# An antibody Fv against an Acinetobacter GspH/FimT family protein

The target, a GspH/FimT family protein from Acinetobacter (possibly a single domain of it): MQKQEFRSIHPMIQQHISYARSQALARRTTVVICSSESFVQCEKNKWHKGMIIFTDRNKNKQIDDGELILLKTEKKINYGSLTWIGSASSRDVITLQGDTGLPRGSPGSFYYCGHHNFDNNTRYKIGRMATLNKETTEKC

The starting antibody Fv: VH: QVQLQHSGGGLEQPGGSLRISCAASGFTISDDYMSWVRQAPGKGLQWVSTIASYGDITHYADSVRGRFTVSRDTSKNMVYLQMNSLRVEDTALYYCVKYDNDDAFWGQGTLVTVSS VL: DIQMTQSPATLSVSPGETVTLSCRASQSTDAPPAWYRHKAGQAPMILVSGDGTLASGAPARFSGSGYGTEFTLTITSLQSEDFAVYYCLQDGSESKTFGQGTKVEVK

Here is the predicted structure of the unmutated complex.
Amino acid sequence: MQKQEFRSIHPMIQQHISYARSQALARRTTVVICSSESFVQCEKNKWHKGMIIFTDRNKNKQIDDGELILLKTEKKINYGSLTWIGSASSRDVITLQGDTGLPRGSPGSFYYCGHHNFDNNTRYKIGRMATLNKETTEKC
Amino acid sequence: QVQLQHSGGGLEQPGGSLRISCAASGFTISDDYMSWVRQAPGKGLQWVSTIASYGDITHYADSVRGRFTVSRDTSKNMVYLQMNSLRVEDTALYYCVKYDNDDAFWGQGTLVTVSS
Amino acid sequence: DIQMTQSPATLSVSPGETVTLSCRASQSTDAPPAWYRHKAGQAPMILVSGDGTLASGAPARFSGSGYGTEFTLTITSLQSEDFAVYYCLQDGSESKTFGQGTKVEVK
């Protein structure tokens, strides 16, 4: 249950980054990943509920007319929390550039924090080359 | 509209402690990053600390790590900076700052003076 | 923490001129710095975001550029409100570092 939920976090993050990068390159446009439970717009701090990936042609990090939602992912995290911590320019979103497929700005990290006494709280750092590295963390 | 109201500044001696506060209105701090930035007299801006209000993840500048603690009270919509082991170089005007993705909102600041 | 060094310390120019301010990082960074304008008695104003794009509400006469360790802010057709102190900010997710500032003053 909690262990199974924990093991699902890494592949989910990896799949979303890889998909967003592939779509940005294929479409030659900026692609954004953000959290959402409504699946129609970005909503802060909803990574434990779900996420969307969309094209962001005017680079305003919002879904506008003529922009396309590419993927909607429902996620039910019940035994912990999933939090994104980014730079000021990437606080709520992860942006993949259309010309390089790489994150725009300084990206950040996801933190999975289990309920009390969970001994594998984990940071998933996204590097500038869209690499995903994980390590145990005390910051929960 | 976003407003950030400071309190708690004042005069303290080296080695002393002081807590400064920032009251937020126009948004809920549980949904945002809050930072402390300071400006010493005649000097430029210096980042001090950040709290990601969701998840309680905090970061500190090297010069204050271990001495300062950023915290929050979401029921009062307040951010705090507890400053221990104060030094003369901590003398500054202290701002709390709300960051949005492409914007930043600054309070008016509160003065902390550390001198013998 | 990364150190950010701004130059020049002071720049004397006339309205309508185009100016370029420099910011150097002590080591290569993943992203360009954010840039702020700070007029005395006012809160700092962000001009260029930490992803290199013009900040919301910032005038179009501002632009940031650079790569690696060398970055610049360009102000075209300098206006009266642009006589102020400018800061670059290395804006990371875990730490942030301002440069010491460049004062732009009327000649």

The site combined target strands, carrying Trp84 to Gly86, Tyr111 and Arg123, with loops carrying Ala88, Ser89 and Gly105. Those loops were rich in basic residues, including Lys44, Lys61, Arg91, Arg104, Arg128 and Lys139.

All structures and effects on binding came from computation, not measurement. Residues are numbered sequentially along each chain rather than by an antibody scheme. Each trial was compared with the reference, the best design up to that point.

## The CDR loops near Arg91 and Arg128

Trial 1 combined heavy-chain Y54T with light-chain D30R, and predicted affinity decreased sharply. Heavy-chain Tyr54 in CDR-H2 had rested against target Asn45, and light-chain Asp30 in CDR-L1 against target Arg128. The variant could not be placed reliably. Losing the aromatic ring or bringing two arginines together could each have been responsible.

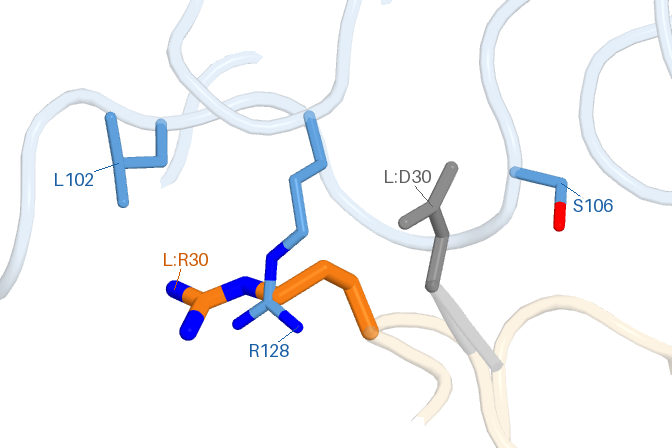
Light-chain D30R overlaid on the reference pose, with the old side chain gray, the new one orange, and target Leu102, Ser106 and Arg128 blue. Throughout, dashed lines are the polar contacts of just the one model drawn; the description keeps to bonds found in a majority of the models.

In trial 2, heavy-chain D32N was predicted to destabilize the complex severely. Asp32 in CDR-H1 had formed salt bridges with target Lys44 and Arg91, whereas the variant had no dependable pose. Asparagine is similar in size but neutral, so the charge probably mattered.

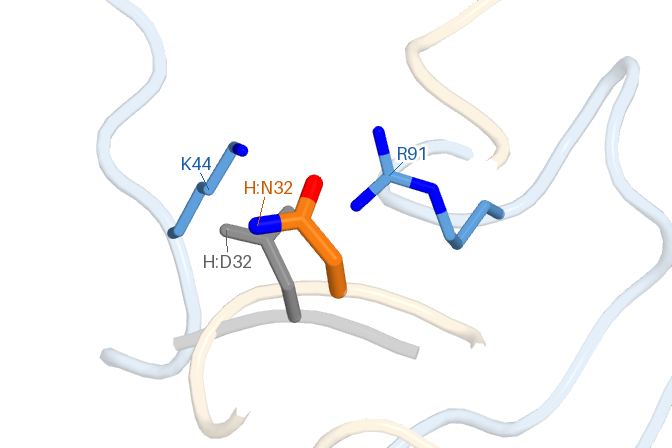
Heavy-chain D32N with target Lys44 and Arg91.

Trial 3 introduced light-chain D30N alone, and the modelled interface deteriorated greatly. The mutation removed a negative charge beside target Arg128, which may have mattered in this background. However, Asp30 had made no salt bridge there, and the variant's position was too uncertain to settle the cause.

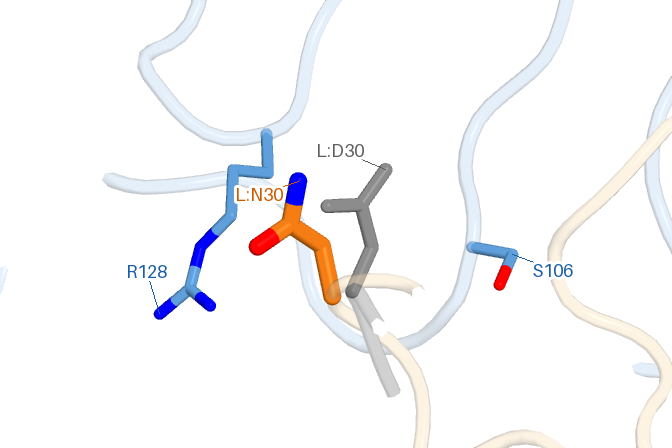
Light-chain D30N overlaid on the reference pose, near target Ser106 and Arg128.

Heavy-chain Y33W, in trial 4, caused a large decrease in predicted affinity. Tyr33 in CDR-H1 had lain against target Ile85 and Arg91 and hydrogen-bonded to the Gly86 backbone. No trustworthy arrangement emerged with tryptophan, which is bulkier and lacks the hydroxyl, and so may have been unable to reproduce that fit.

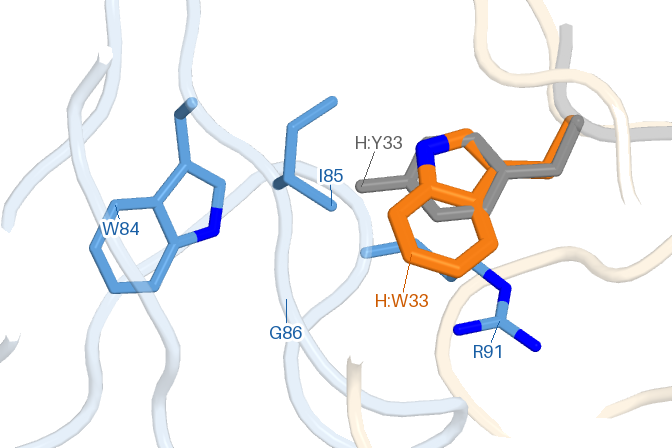
Heavy-chain Y33W with target Trp84, Ile85, Gly86 and Arg91.

## The light chain around Ala88 and Arg128

With light-chain K96L in trial 5, the modelled interface deteriorated. Lys96 in CDR-L3 had only grazed target Ala88, and the leucine variant's pose was uncertain. So slight a contact did not explain the loss.

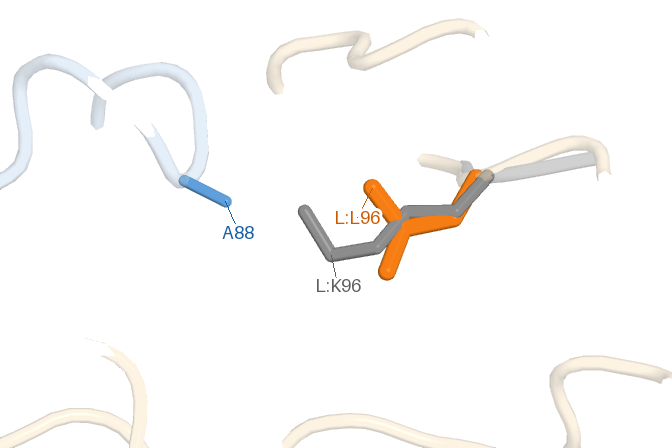
Light-chain K96L with target Ala88.

Trial 6, light-chain D30I, was predicted to destabilize the complex strongly. A branched hydrocarbon replaced the carboxylate next to target Arg128 and may have suited that polar neighbor poorly. Without a reliable pose, this remained conjecture.

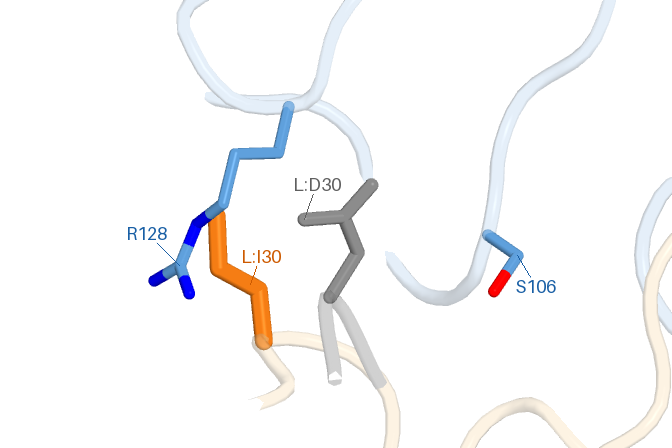
Light-chain D30I overlaid on the reference pose, near target Ser106 and Arg128.

In trial 7, light-chain D91S decreased predicted affinity steeply. Asp91 in CDR-L3 had sat against target Ala88, and the variant found no convincing placement. Serine is shorter and uncharged, so either reach or charge could have been missed.

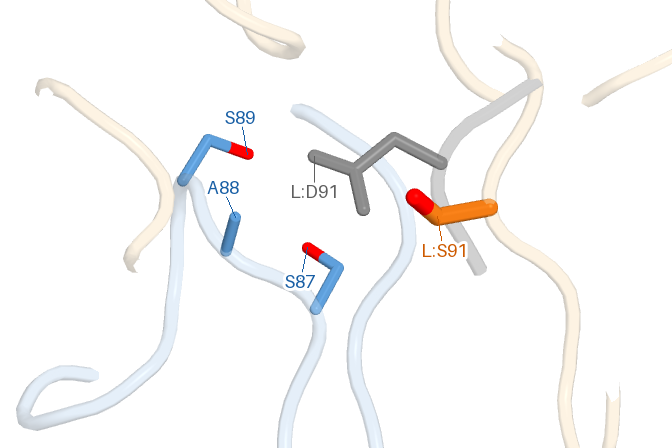
Light-chain D91S overlaid on the reference pose, beside target Ser87, Ala88 and Ser89.

Trial 8 made light-chain D91E, and the modelled interface deteriorated badly, again leaving the pose unresolved. Glutamate kept the charge but added a methylene. Together with the serine result, this suggested that the spot beside target Ala88 called for aspartate's particular length and shape.

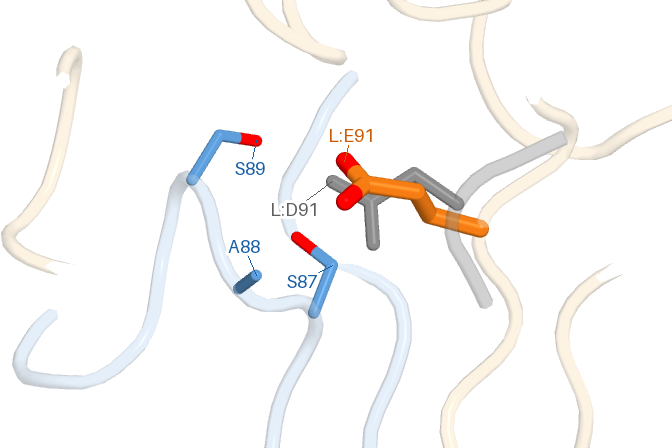
Light-chain D91E with target Ser87, Ala88 and Ser89.

Heavy-chain D31S and light-chain D51N, paired in trial 9, were predicted to destabilize the complex. In CDR-H1, Asp31 had brushed target Lys44 and Asn45, while Ser31 made a backbone hydrogen bond to Asn45. In CDR-L2, Asp51 had formed salt bridges with target Lys61 and Arg104, while Asn51 only skimmed Ala88 and Ser89.

Elsewhere, light-chain Glu94 gained a hydrogen bond to target Tyr111, but heavy-chain Thr58 and Asn101 lost theirs to target Lys139 and Asp92. The missing salt bridges were a plausible cause, though neither mutation was tested alone. The starting design remained the reference.

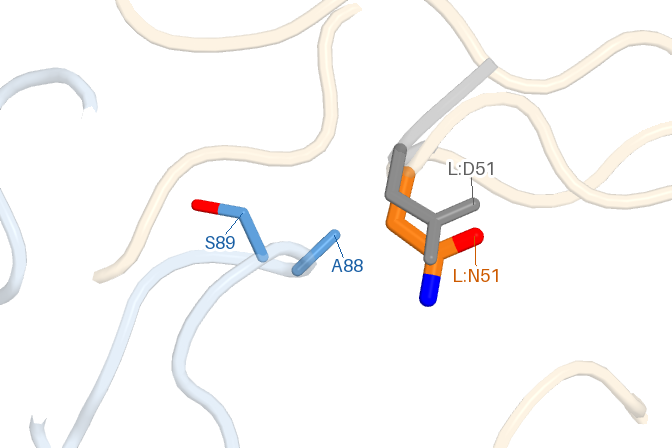
Light-chain D51N near target Ala88 and Ser89, with the earlier binder overlaid on the new pose.

## The Ile85 strand and CDR-H3

In trial 10, heavy-chain G55S increased predicted affinity. Gly55 in CDR-H2 had made no lasting target contact, and Ser55 lightly touched target Thr83 and Ile85. Heavy-chain Ala52 replaced Tyr33 against Ile85, heavy-chain His59 hydrogen-bonded to target Lys139, and light-chain Asp30 gained a backbone-to-backbone hydrogen bond with target Gly105. Serine is less flexible than glycine and may have helped the loop settle. This variant became the reference.

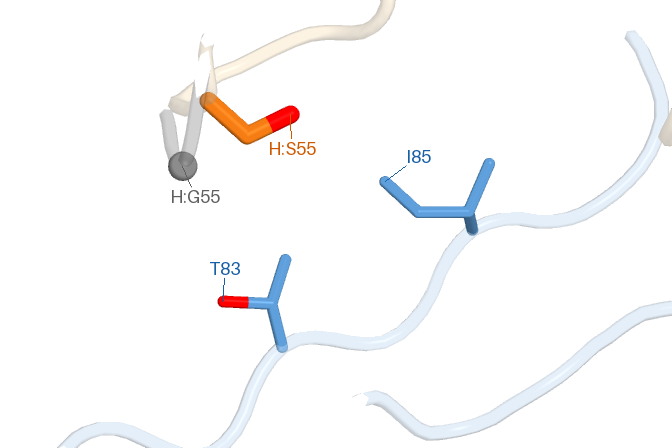
Heavy-chain G55S with target Thr83 and Ile85.

Light-chain S93W, in trial 11, decreased predicted affinity dramatically. Ser93 in CDR-L3 had nestled against target Gly86, and no credible pose was obtained with tryptophan. An indole was probably too large for so close an approach to the strand.

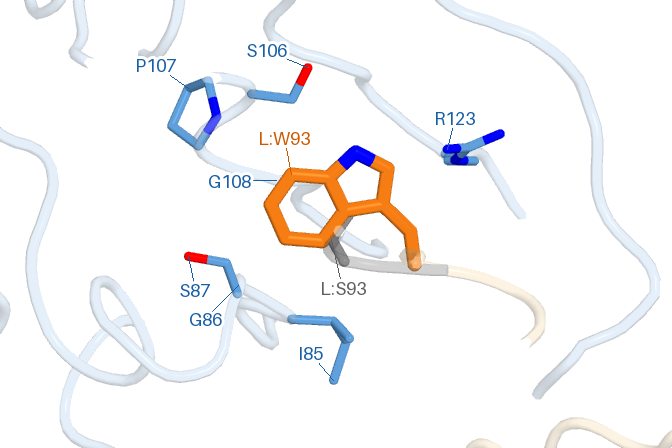
Light-chain S93W with target residues including Ile85, Gly86, Ser87 and Arg123.

The mutation in trial 12 was heavy-chain Y99E, and the modelled interface improved. Like the tyrosine, Glu99 in CDR-H3 touched target Ala88 and hydrogen-bonded through its backbone to Arg91. Light-chain Ala31 and Asp91 gained contacts with target Pro107 and Ser87, respectively. No new salt bridge appeared, but extra negative charge near Arg91 may have helped. The mutation was carried forward.

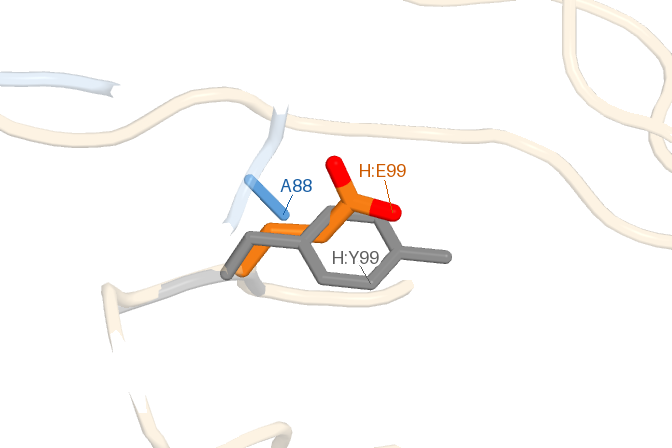
Heavy-chain Y99E with target Ala88.

Trial 13 joined heavy-chain A104D to light-chain D30N, and the pair was predicted to stabilize the complex. Neither alanine nor aspartate at heavy-chain position 104 in CDR-H3 contacted the target consistently. Light-chain Asn30 kept the backbone bond to target Gly105 and leaned on Arg128 instead of Pro107.

D30N had fared poorly in trial 3, so its effect apparently depended on its surroundings, and Asp104 may have offset the lost charge. Neither mutation could be credited separately, and both entered the reference.

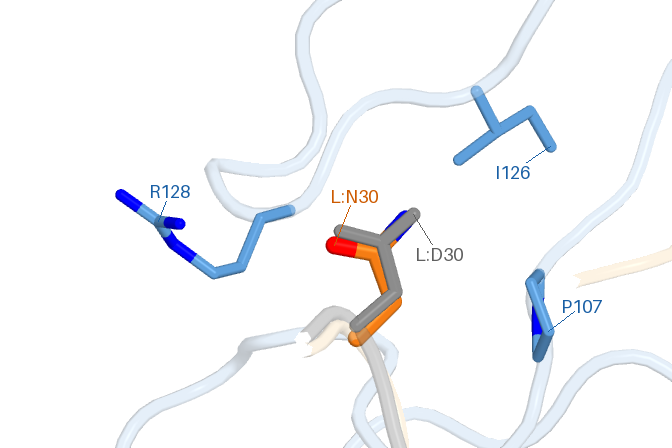
Light-chain D30N with target Pro107, Ile126 and Arg128.

When trial 14 combined heavy-chain A52V and E99Y, predicted affinity decreased sharply. Val52 in CDR-H2 touched target Ile85, as alanine had. Tyr99 kept the backbone bond to target Arg91 and touched Ala88, while heavy-chain Lys98 came close to the like charge of Arg91. Removing the glutamate may have exposed that repulsion, consistent with trial 12, although crowding by valine could also have contributed.

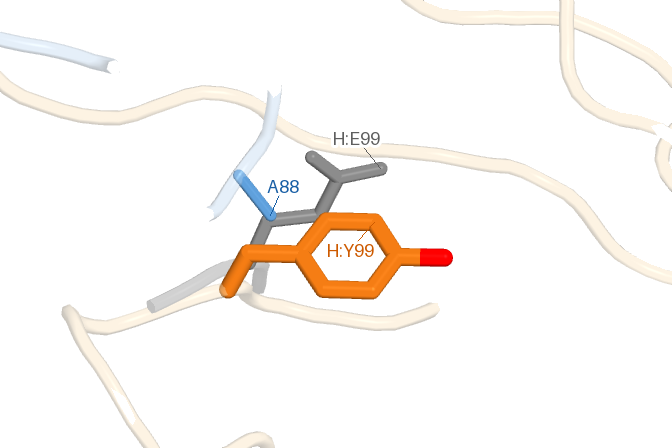
Heavy-chain E99Y with target Ala88.

## CDR-L3 and CDR-L2 beside Gly86 and Ser89

Trial 15 applied light-chain S93W to the current reference, and the modelled interface deteriorated severely. Ser93 had touched target Gly86 and hydrogen-bonded to the Ile85 backbone. Trp93 lost that bond but spread across target Gly86, Ser87, Gly108, Ser109, Arg123 and Lys125.

Heavy-chain Glu99 exchanged its backbone bond to target Arg91 for a salt bridge, heavy-chain Asp32 lost its bridge to Arg91, and light-chain Asn30 lost its bond to target Gly105. The large ring apparently won its contacts by displacing more useful ones.

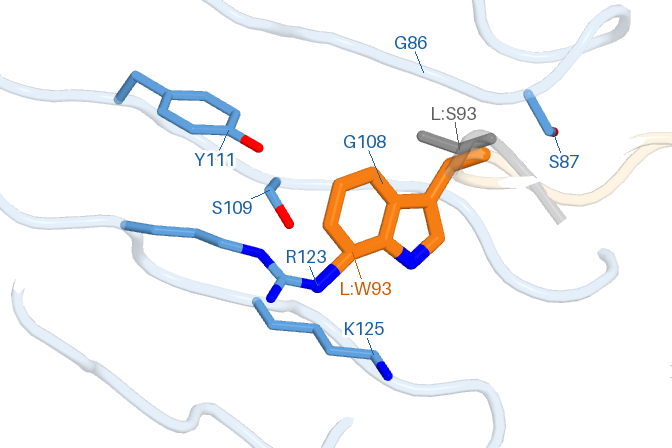
Light-chain S93W with target residues including Gly86, Ser87, Arg123 and Lys125.

In trial 16, light-chain G50R was predicted to destabilize the complex greatly. Gly50 in CDR-L2 had lightly contacted target Ser89 and Gly105, whereas Arg50 pressed against Ala88. Heavy-chain Glu99 again switched to a salt bridge with target Arg91, and heavy-chain Asp32 lost its own. Light-chain Asn30 traded its packing against target Arg128 for a hydrogen bond to that residue's backbone. A long, positive side chain probably suited this basic site poorly in both size and charge.

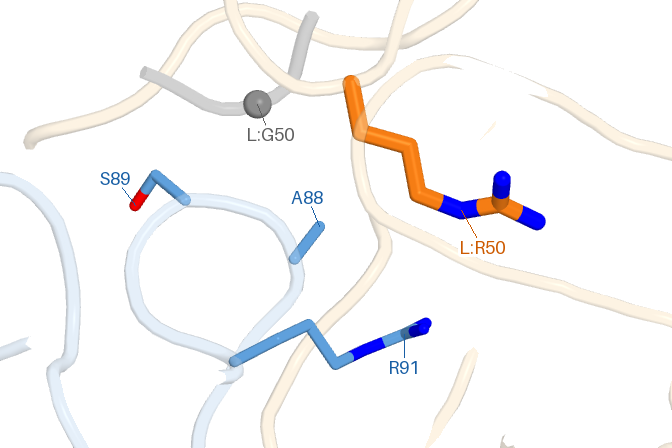
Light-chain G50R with target Ala88, Ser89 and Arg91.

## The interface as a whole

The best design came from trial 13 and carried heavy-chain G55S, Y99E and A104D with light-chain D30N. Its predicted affinity had increased greatly over the start, and its interface was modelled with confidence.

Its sequence: VH: QVQLQHSGGGLEQPGGSLRISCAASGFTISDDYMSWVRQAPGKGLQWVSTIASYSDITHYADSVRGRFTVSRDTSKNMVYLQMNSLRVEDTALYYCVKEDNDDDFWGQGTLVTVSS VL: DIQMTQSPATLSVSPGETVTLSCRASQSTNAPPAWYRHKAGQAPMILVSGDGTLASGAPARFSGSGYGTEFTLTITSLQSEDFAVYYCLQDGSESKTFGQGTKVEVK

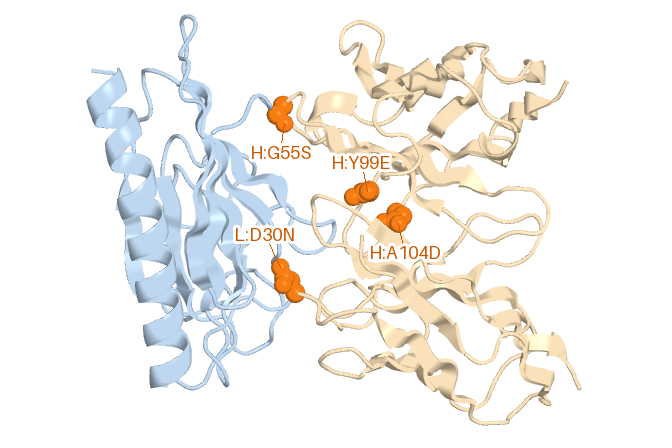
The final complex, with the target pale blue, the binder pale orange, and side chains that differ from the start as orange spheres.

The predictions favored acidic side chains facing the target's basic residues: heavy-chain Asp32 and Asp100 at Arg91, with Glu99 nearby, light-chain Asp51 at Lys61, and light-chain Glu94 at Arg123. Of the salt-bridging residues, only Asp32 was mutated alone.

Along target Ile85 to Ser89, they favored an exact fit, with heavy-chain Tyr33 and light-chain Asp91 and Ser93 hydrogen-bonding to the backbone. Small residues suited heavy-chain position 55 and light-chain position 50. Light-chain position 30 accepted asparagine beside target Gly105 and Arg128, but only alongside the other retained mutations.

The predictions disfavored tryptophan at heavy-chain 33 or light-chain 93, arginine at light-chain 50, isoleucine at light-chain 30, leucine at light-chain 96, neutralizing heavy-chain Asp32, and either shortening or lengthening light-chain Asp91.